# Reading the interface of a minibinder for a tail assembly chaperone

A phenylalanine stands out on one helix of our target, a tail assembly chaperone. It belongs to a site where nonpolar side chains mix with charged ones, and a 71-residue minibinder is modeled against that surface. The structures here are computed, so every effect on binding is a prediction, not a measurement.

Target sequence: MAQKKTLDLLKESFDLSKRRKFDVKDDNGNVVVSLYFKAITRADRARATQRAGSDDPLIVSTHMLCQLAEKEDGTKAFHPADFANLQNELPENVLNEIELFLFGVNQNANIDNAKES

Starting binder: SLEAEARFIMRAVIEFAREHNVSLKDKFMLRRIGHRFGRELLRALNGGRIDEDRSRRLNAEIDALVEEITQ

Folding the sequences together gives this model.
Amino acid sequence: MAQKKTLDLLKESFDLSKRRKFDVKDDNGNVVVSLYFKAITRADRARATQRAGSDDPLIVSTHMLCQLAEKEDGTKAFHPADFANLQNELPENVLNEIELFLFGVNQNANIDNAKES
Amino acid sequence: SLEAEARFIMRAVIEFAREHNVSLKDKFMLRRIGHRFGRELLRALNGGRIDEDRSRRLNAEIDALVEEITQ
Repeated sequence: MAQKKTLDLLKESFDLSKRRKFDVKDDNGNVVVSLYFKAITRADRARATQRAGSDDPLIVSTHMLCQLAEKEDGTKAFHPADFANLQNELPENVLNEIELFLFGVNQNANIDNAKES
Repeated sequence: SLEAEARFIMRAVIEFAREHNVSLKDKFMLRRIGHRFGRELLRALNGGRIDEDRSRRLNAEIDALVEEITQ
């Protein structure tokens, strides 16, 4: 009975339920909201691409955001209908920072948090 | 020209990718970075506004360059 499939061992090792936390801050540094993301699978990207009906990576990225972002309690942070508001009403730099975090970009670079201008 | 702008953006994309450990074979991510940088460039050139038609044409040039480097 102790026989485990290779897939089960991989799932246990990588803790697929573990979430990364991203704090969205206002101009004063106050946290407005916290977003939580599980590890992205290939299926997640495929589903977002299919839903987008477009190969535009900025459109696909925001569909992934709506699909994957969670509140602390594990419920979805955005409704699918929020796509248009995110694209049209959220400042582009804020949306870009959230989406880069979703893809793991800023964390891997370990940028010293210095903002060069 | 759009072609010159796209080549400038691609240099910035490659630098960003190297700095942030983005694979230079990841077509989706390179396109995403390029489209975002393209919007930033066009906004800077047009007083904070973006001509969406010019943005689409610039993105097409960027996509062609990404295709070349990811072959």

The binder has three helices, and helix 2 makes most of the starting contacts, including those with that phenylalanine, the target's F103. Each candidate is built from the current lead and compared with it. Substitutions carry forward only when a candidate becomes the new lead.

## Helix 2 and its neighbors

What happens when the binder takes R31→K, R36→H and R39→M together? R31 forms a salt bridge and a backbone hydrogen bond with the target's D55 and touches P57. R36 contacts the target's E92 and N96, hydrogen bonding to the E92 backbone, while R39 pairs with the charge of E92.

Result: The combination is expected to hurt badly, and no reliable bound arrangement emerges. Losing arginines that face acidic residues is a plausible cause, but no single substitution can be blamed.

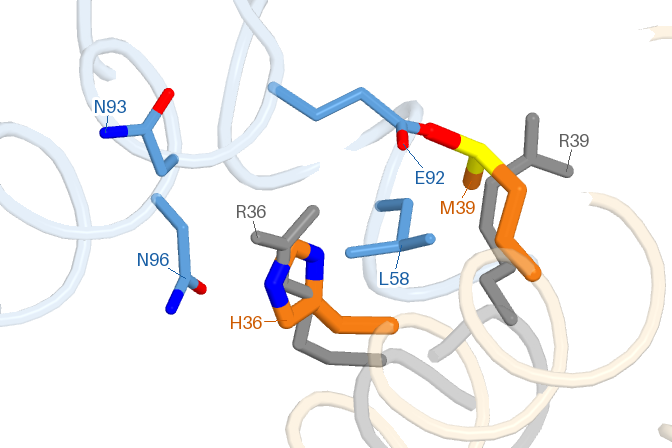
R36→H and R39→M near the target's L58, E92, N93 and N96, with old side chains in gray, new ones in orange and target residues in blue. Each close-up shows one of several predicted models, with close polar atoms joined by dashes; the text goes by what most predictions agree on, which may be fewer bonds.

How does M29→D fare? The binder's methionine rests against the target's F103.

Result: It is computed to be strongly unfavorable, leaving the binder's placement uncertain. A short, charged aspartate is probably a poor partner for an aromatic face, since shielding it from water is costly.

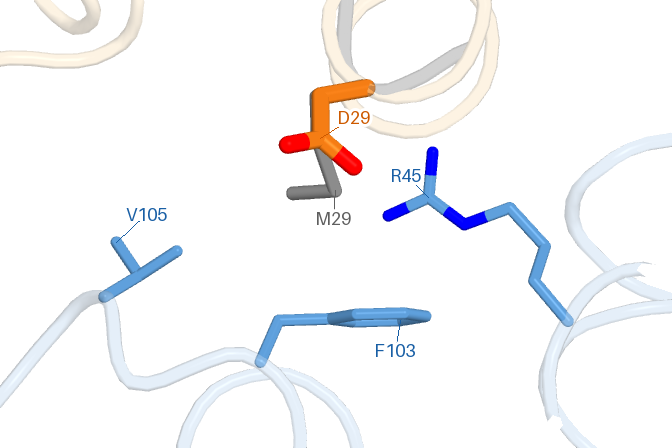
M29→D, overlaid on the earlier design's pose, near the target's R45, F103 and V105.

What about F16→E, V22→F and F28→L at once? The binder's F16, in helix 1, and V22, in the following loop, both touch the target's V105. F28 nestles among the target's R45, P57, V60 and F103.

Result: Together they are expected to hurt severely, and the model cannot settle on a complex. The set adds charge at a nonpolar contact, enlarges a loop residue and shrinks a well-surrounded one. Any of these could be responsible.

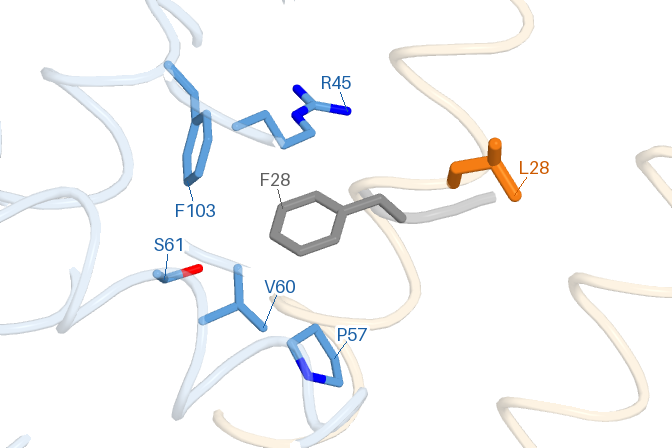
F28→L, overlaid on the earlier design's pose, among the target's R45, P57, V60, S61 and F103.

What does H35→W do? The binder's histidine lies against the target's P57 and L58.

Result: The swap is computed to be highly unfavorable, with no dependable docking. Tryptophan often suits proline and leucine, so its greater bulk is the likelier problem here.

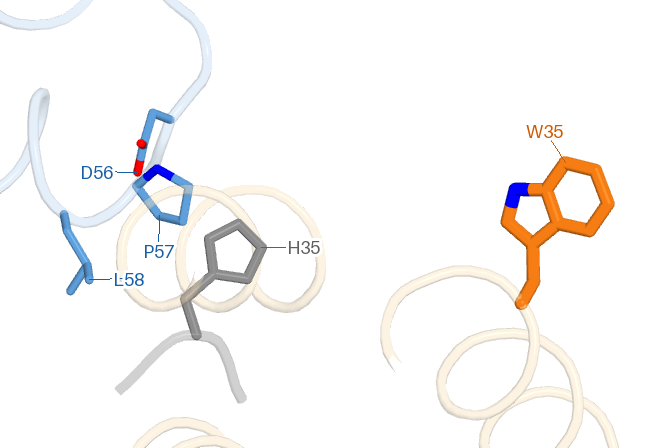
H35→W, overlaid on the earlier design's pose, beside the target's D56, P57 and L58.

How does R36→N change things? This binder arginine reaches both E92 and N96 on the target, with a hydrogen bond to the E92 backbone.

Result: The substitution is expected to help, and this candidate becomes the current lead. N36 still touches N96 but no longer reaches E92. The contacts alone don't explain the gain, though the binder's R39 and R43 already serve E92 and another arginine may be surplus.

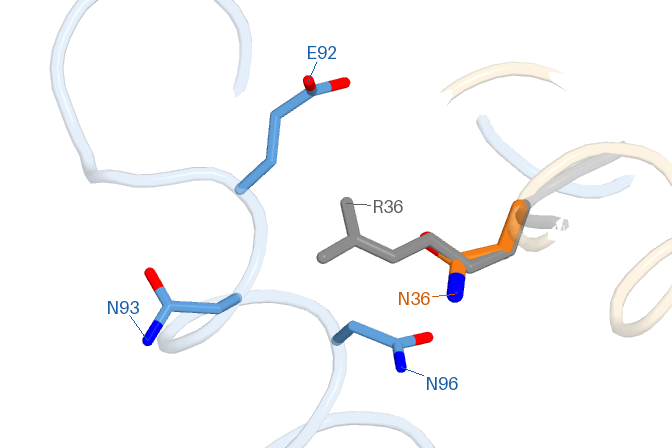
R36→N beside the target's E92, N93 and N96.

## Around the target's F103 and P57

Where does M29→Y take the design? The binder's methionine has the target's F103 as its partner.

Result: Tyrosine is expected to hurt considerably, even though it also contacts F103. With aspartate unfavorable too, the position may need something both nonpolar and flexible.

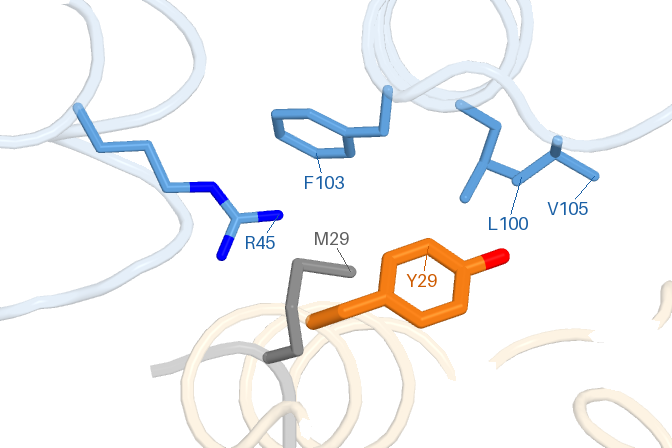
M29→Y near the target's R45, L100, F103 and V105.

What follows from R31→F? In the current lead, this arginine hydrogen bonds to the backbone of the target's D55 and leans on P57.

Result: A large unfavorable effect is computed, and the binder has no trustworthy position. Phenylalanine could in principle cover a proline, but it cannot donate the hydrogen bond, which may be the more valuable interaction.

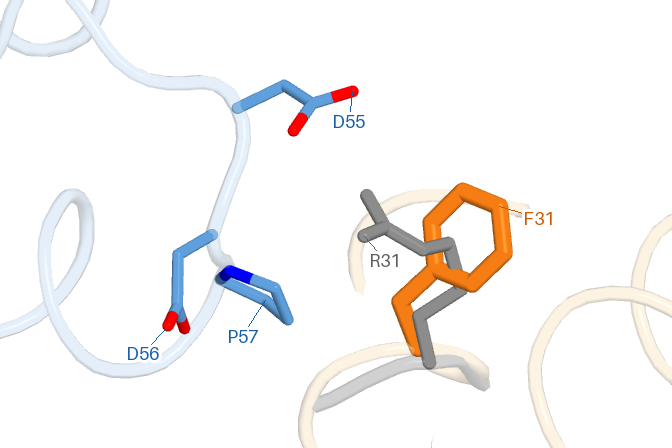
R31→F, overlaid on the earlier design's pose, near the target's D55, D56 and P57.

What difference does the hydroxyl of F28→Y make? The binder's phenylalanine sits among the target's P57, V60 and F103.

Result: This small addition is expected to hurt a great deal, and no convincing complex forms in the model. The pocket may lack the room, or a polar partner, for the hydroxyl.

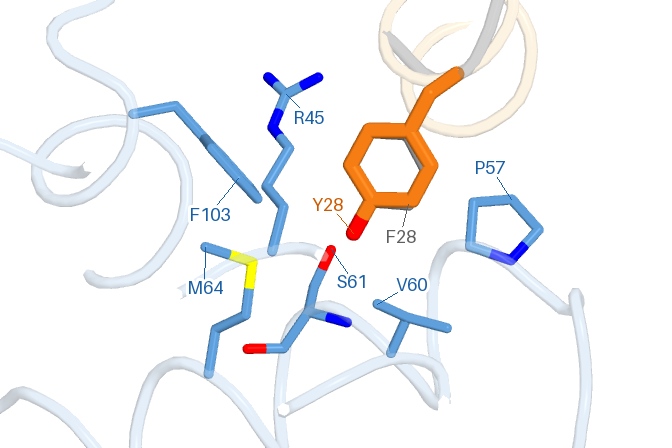
F28→Y, overlaid on the earlier design's pose, among the target's R45, P57, V60, S61, M64 and F103.

## The binder's loop and the start of helix 2

How does the loop respond to V22→L? In the current lead, the binder's valine only grazes the target's V105.

Result: The change is computed to be very unfavorable. L22 makes fuller contact with V105, so the contacts don't account for the loss. A larger residue may disturb the loop, which would also fit the earlier candidate containing F22.

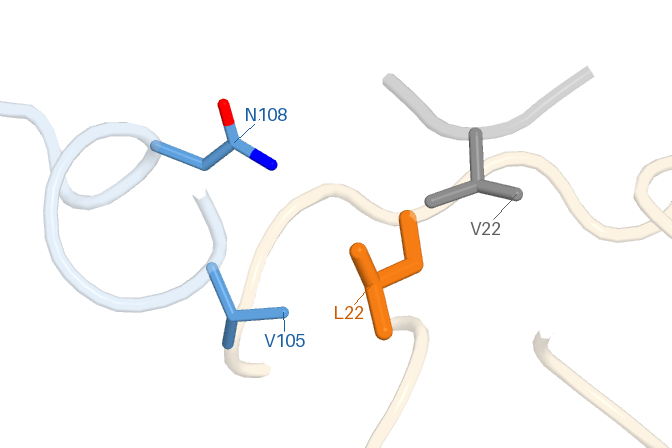
V22→L near the target's V105 and N108.

What does M29→F bring? It puts a purely nonpolar ring where the binder's methionine meets the target's F103.

Result: This candidate is expected to hurt substantially. F29 reaches F103, but the binder sits differently and its F16 loses touch with the target's V105. Both rings tried here are unfavorable, which suggests that methionine's slim, adaptable shape matters along with its nonpolar character.

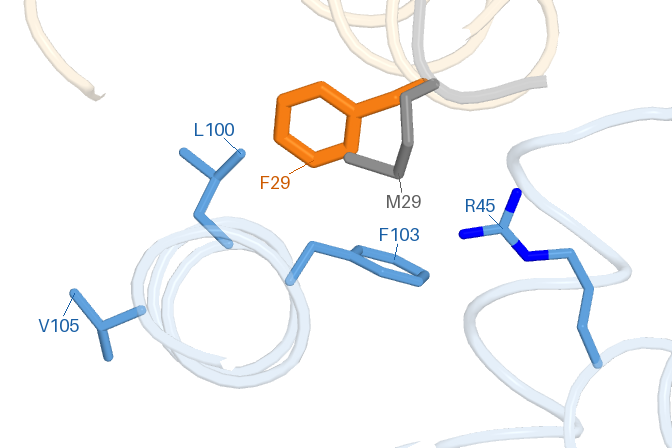
M29→F near the target's R45, L100, F103 and V105.

What comes of D26→W? This aspartate in the binder's loop forms a salt bridge with the target's R45.

Result: The computed effect is sharply unfavorable. W26 touches the target's F103, and the binder's R32 gains packing against E99, but the R45 bridge is gone. The binder's N36 also leaves the target's N96, and its E40 ends up near the similarly negative E92. The new packing apparently cannot repay these costs.

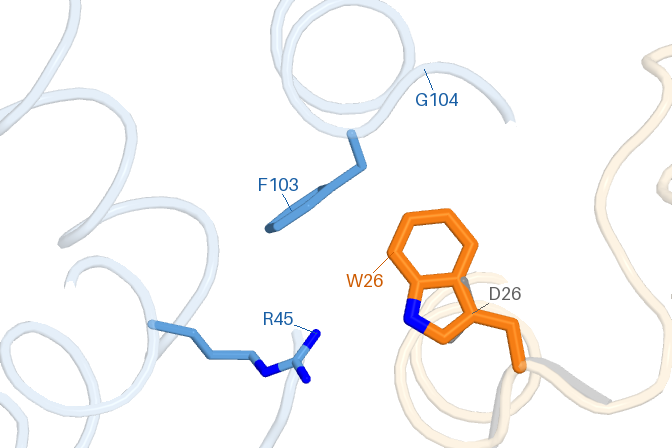
D26→W, with the old binder overlaid on the new pose, near the target's R45, F103 and G104.

## Facing the target's E92 and E99

How does R39→H play out? The binder's arginine makes a salt bridge with the target's E92.

Result: Histidine is expected to hurt. It still touches E92 and hydrogen bonds to it, but a mostly neutral ring probably cannot match a full positive charge.

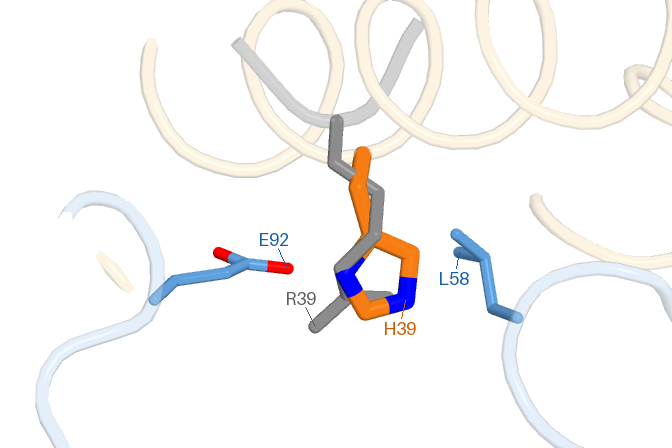
R39→H beside the target's L58 and E92.

And R39→E? This reverses the charge of the binder residue paired with the target's E92.

Result: The reversal is computed to be heavily unfavorable. E39 puts a negative charge next to E92, and the binder's N36 loses its contact with the target's N96. The order of arginine, then histidine, then glutamate is what charge complementarity would suggest.

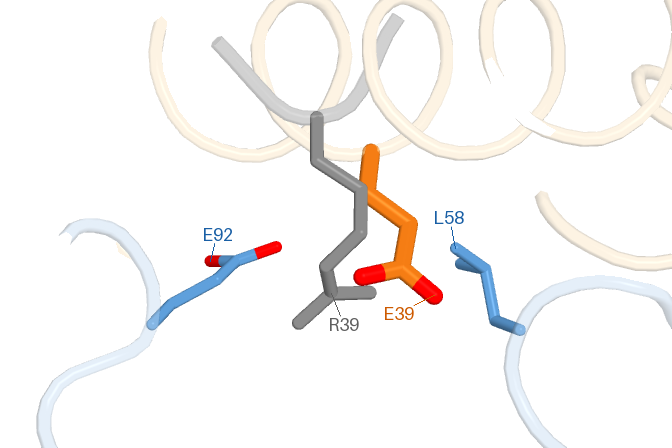
R39→E beside the target's L58 and E92.

What is the effect of R32→Y? This binder arginine lies against the target's P57, L58 and F103, hydrogen bonds to S61 and N96, and forms a salt bridge with E99.

Result: Tyrosine is computed to be favorable and joins N36 in the new lead. Y32 keeps the nonpolar contacts, adds the target's L100, lies against S61 and E99, and hydrogen bonds to N96 and E99. The binder's N36 also trades packing for a hydrogen bond with N96. The ring probably fills the nonpolar part of this pocket better while its hydroxyl satisfies the polar part, outweighing the lost salt bridge.

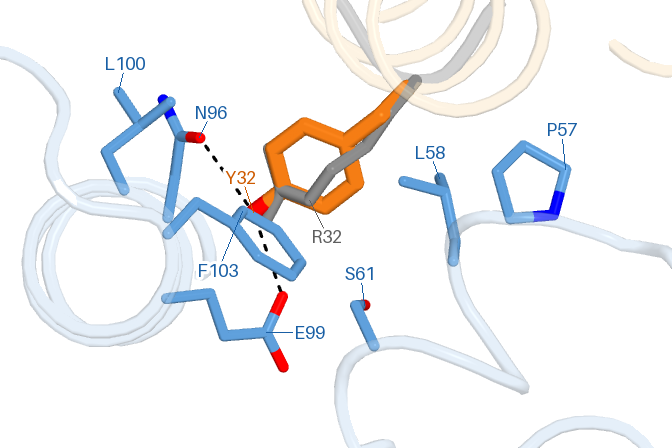
R32→Y among the target's P57, L58, S61, N96, E99, L100 and F103.

## Across helices 2 and 3

What happens with E61→H? This glutamate, on the binder's helix 3, has no lasting contact with the target.

Result: The effect is computed to be about neutral, so the current lead stays. Histidine finds no partner on the target either, which likely explains the indifference.

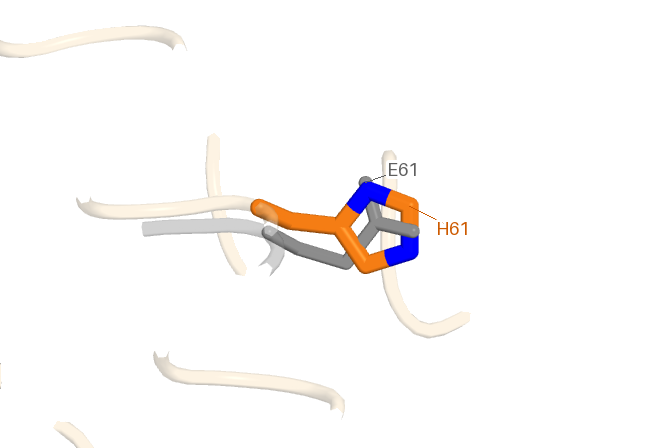
E61→H, with no target residue near enough to draw.

How about A44→R? The alanine lies late in the binder's helix 2 and makes no consistent contact with the target.

Result: Arginine is expected to make little difference and is not kept. Despite its length and charge, it forms no persistent interaction with the target.

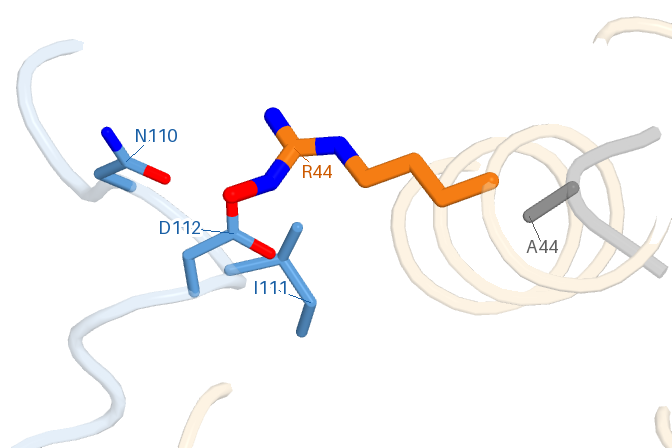
A44→R near the target's N110, I111 and D112.

What does R31→Y change? The binder's arginine still donates a hydrogen bond to the backbone of the target's D55 and touches P57.

Result: This is expected to hurt markedly. Y31 retains the P57 contact but loses the bond to D55. Read alongside phenylalanine, it suggests that covering the proline is not enough, and that arginine's reach and charge suit this acidic loop.

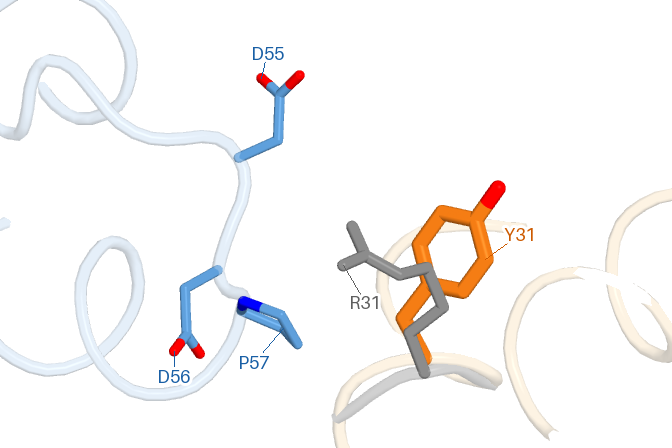
R31→Y near the target's D55, D56 and P57.

How is F28→D received? In the current lead, the binder's ring is surrounded by the target's R45, P57, V60, S61 and F103.

Result: Aspartate is computed to be deeply unfavorable, and the binding mode becomes uncertain. Even with R45 nearby, it probably leaves a largely nonpolar pocket unfilled and puts a charge inside it. Neither this nor any other variant tried at position 28 preserves a reliable fit.

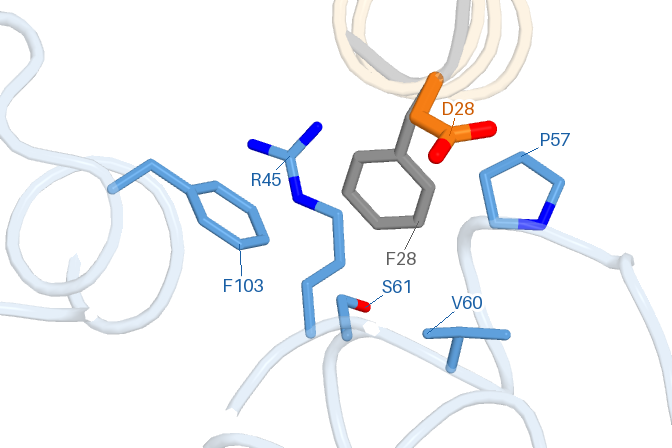
F28→D, overlaid on the earlier design's pose, among the target's R45, P57, V60, S61 and F103.

What do N36→M, E40→Q and T70→V do together? The binder's N36 hydrogen bonds to the target's N96, while E40 in helix 2 and T70 in helix 3 have no regular contact with the target.

Result: The trio is expected to help, and it becomes the current lead. M36 rests against the target's N96, L100 and A109. Q40 hydrogen bonds to the backbone of A109 and I111 and touches N110, while V70 makes no stable contact. The binder also repositions, bringing its F8 against the target's I111, F16 against A109 and F37 against N110. Engaging this target loop plausibly explains the gain, but the substitutions cannot be credited separately.

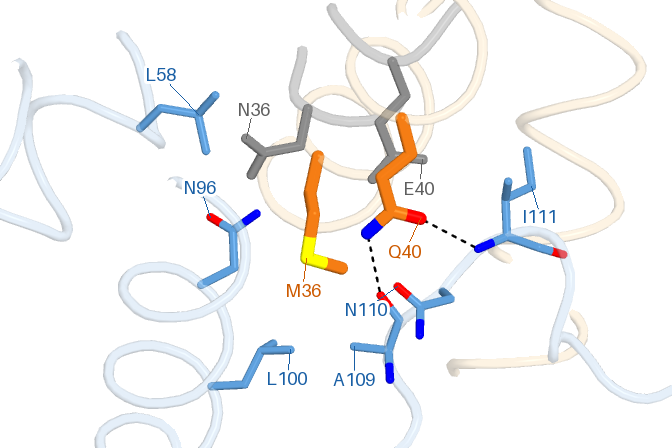
N36→M and E40→Q near the target's L58, N96, L100, A109, N110 and I111.

## What this target wants

That lead is the best design overall. It differs from the start by R32→Y, R36→M (by way of asparagine), E40→Q and T70→V. It is predicted to bind far better than the starting design, and its interface is modeled with confidence.

Final binder: SLEAEARFIMRAVIEFAREHNVSLKDKFMLRYIGHMFGRQLLRALNGGRIDEDRSRRLNAEIDALVEEIVQ

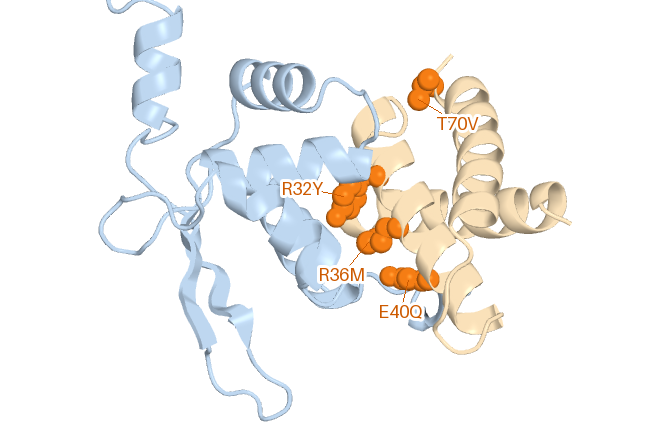
The whole final complex, with the target in pale blue, the binder in pale orange and side chains that differ from the start as orange spheres.

At the center, the predictions favor a closely fitted nonpolar patch on the binder: phenylalanine at 28, flexible methionine at 29 and a modest ring such as histidine at 35, covering the target's P57, L58, V60 and F103. Binder position 32 favors tyrosine, which combines packing with hydrogen bonds to the target's N96 and E99.

Around that center, they favor complementary charges, with the binder's D26 facing the target's R45, R31 at D55 and R39 at E92. The binder's R43 also pairs with E92, though it is never varied. The best design further reaches the target's A109 to I111 through a nonpolar residue at 36 and a neutral amide at 40, supported by the binder's F8, A12, F16 and F37.

The predictions argue against extra bulk at binder positions 22, 26 and 35, aromatic rings at 29 or 31, a hydroxyl at 28, and negative charge at 28, 29 or 39. Keeping or adding a contact is not enough, as the candidates with L22, W26 and F29 show: the side chain also has to suit the shape and charge around it.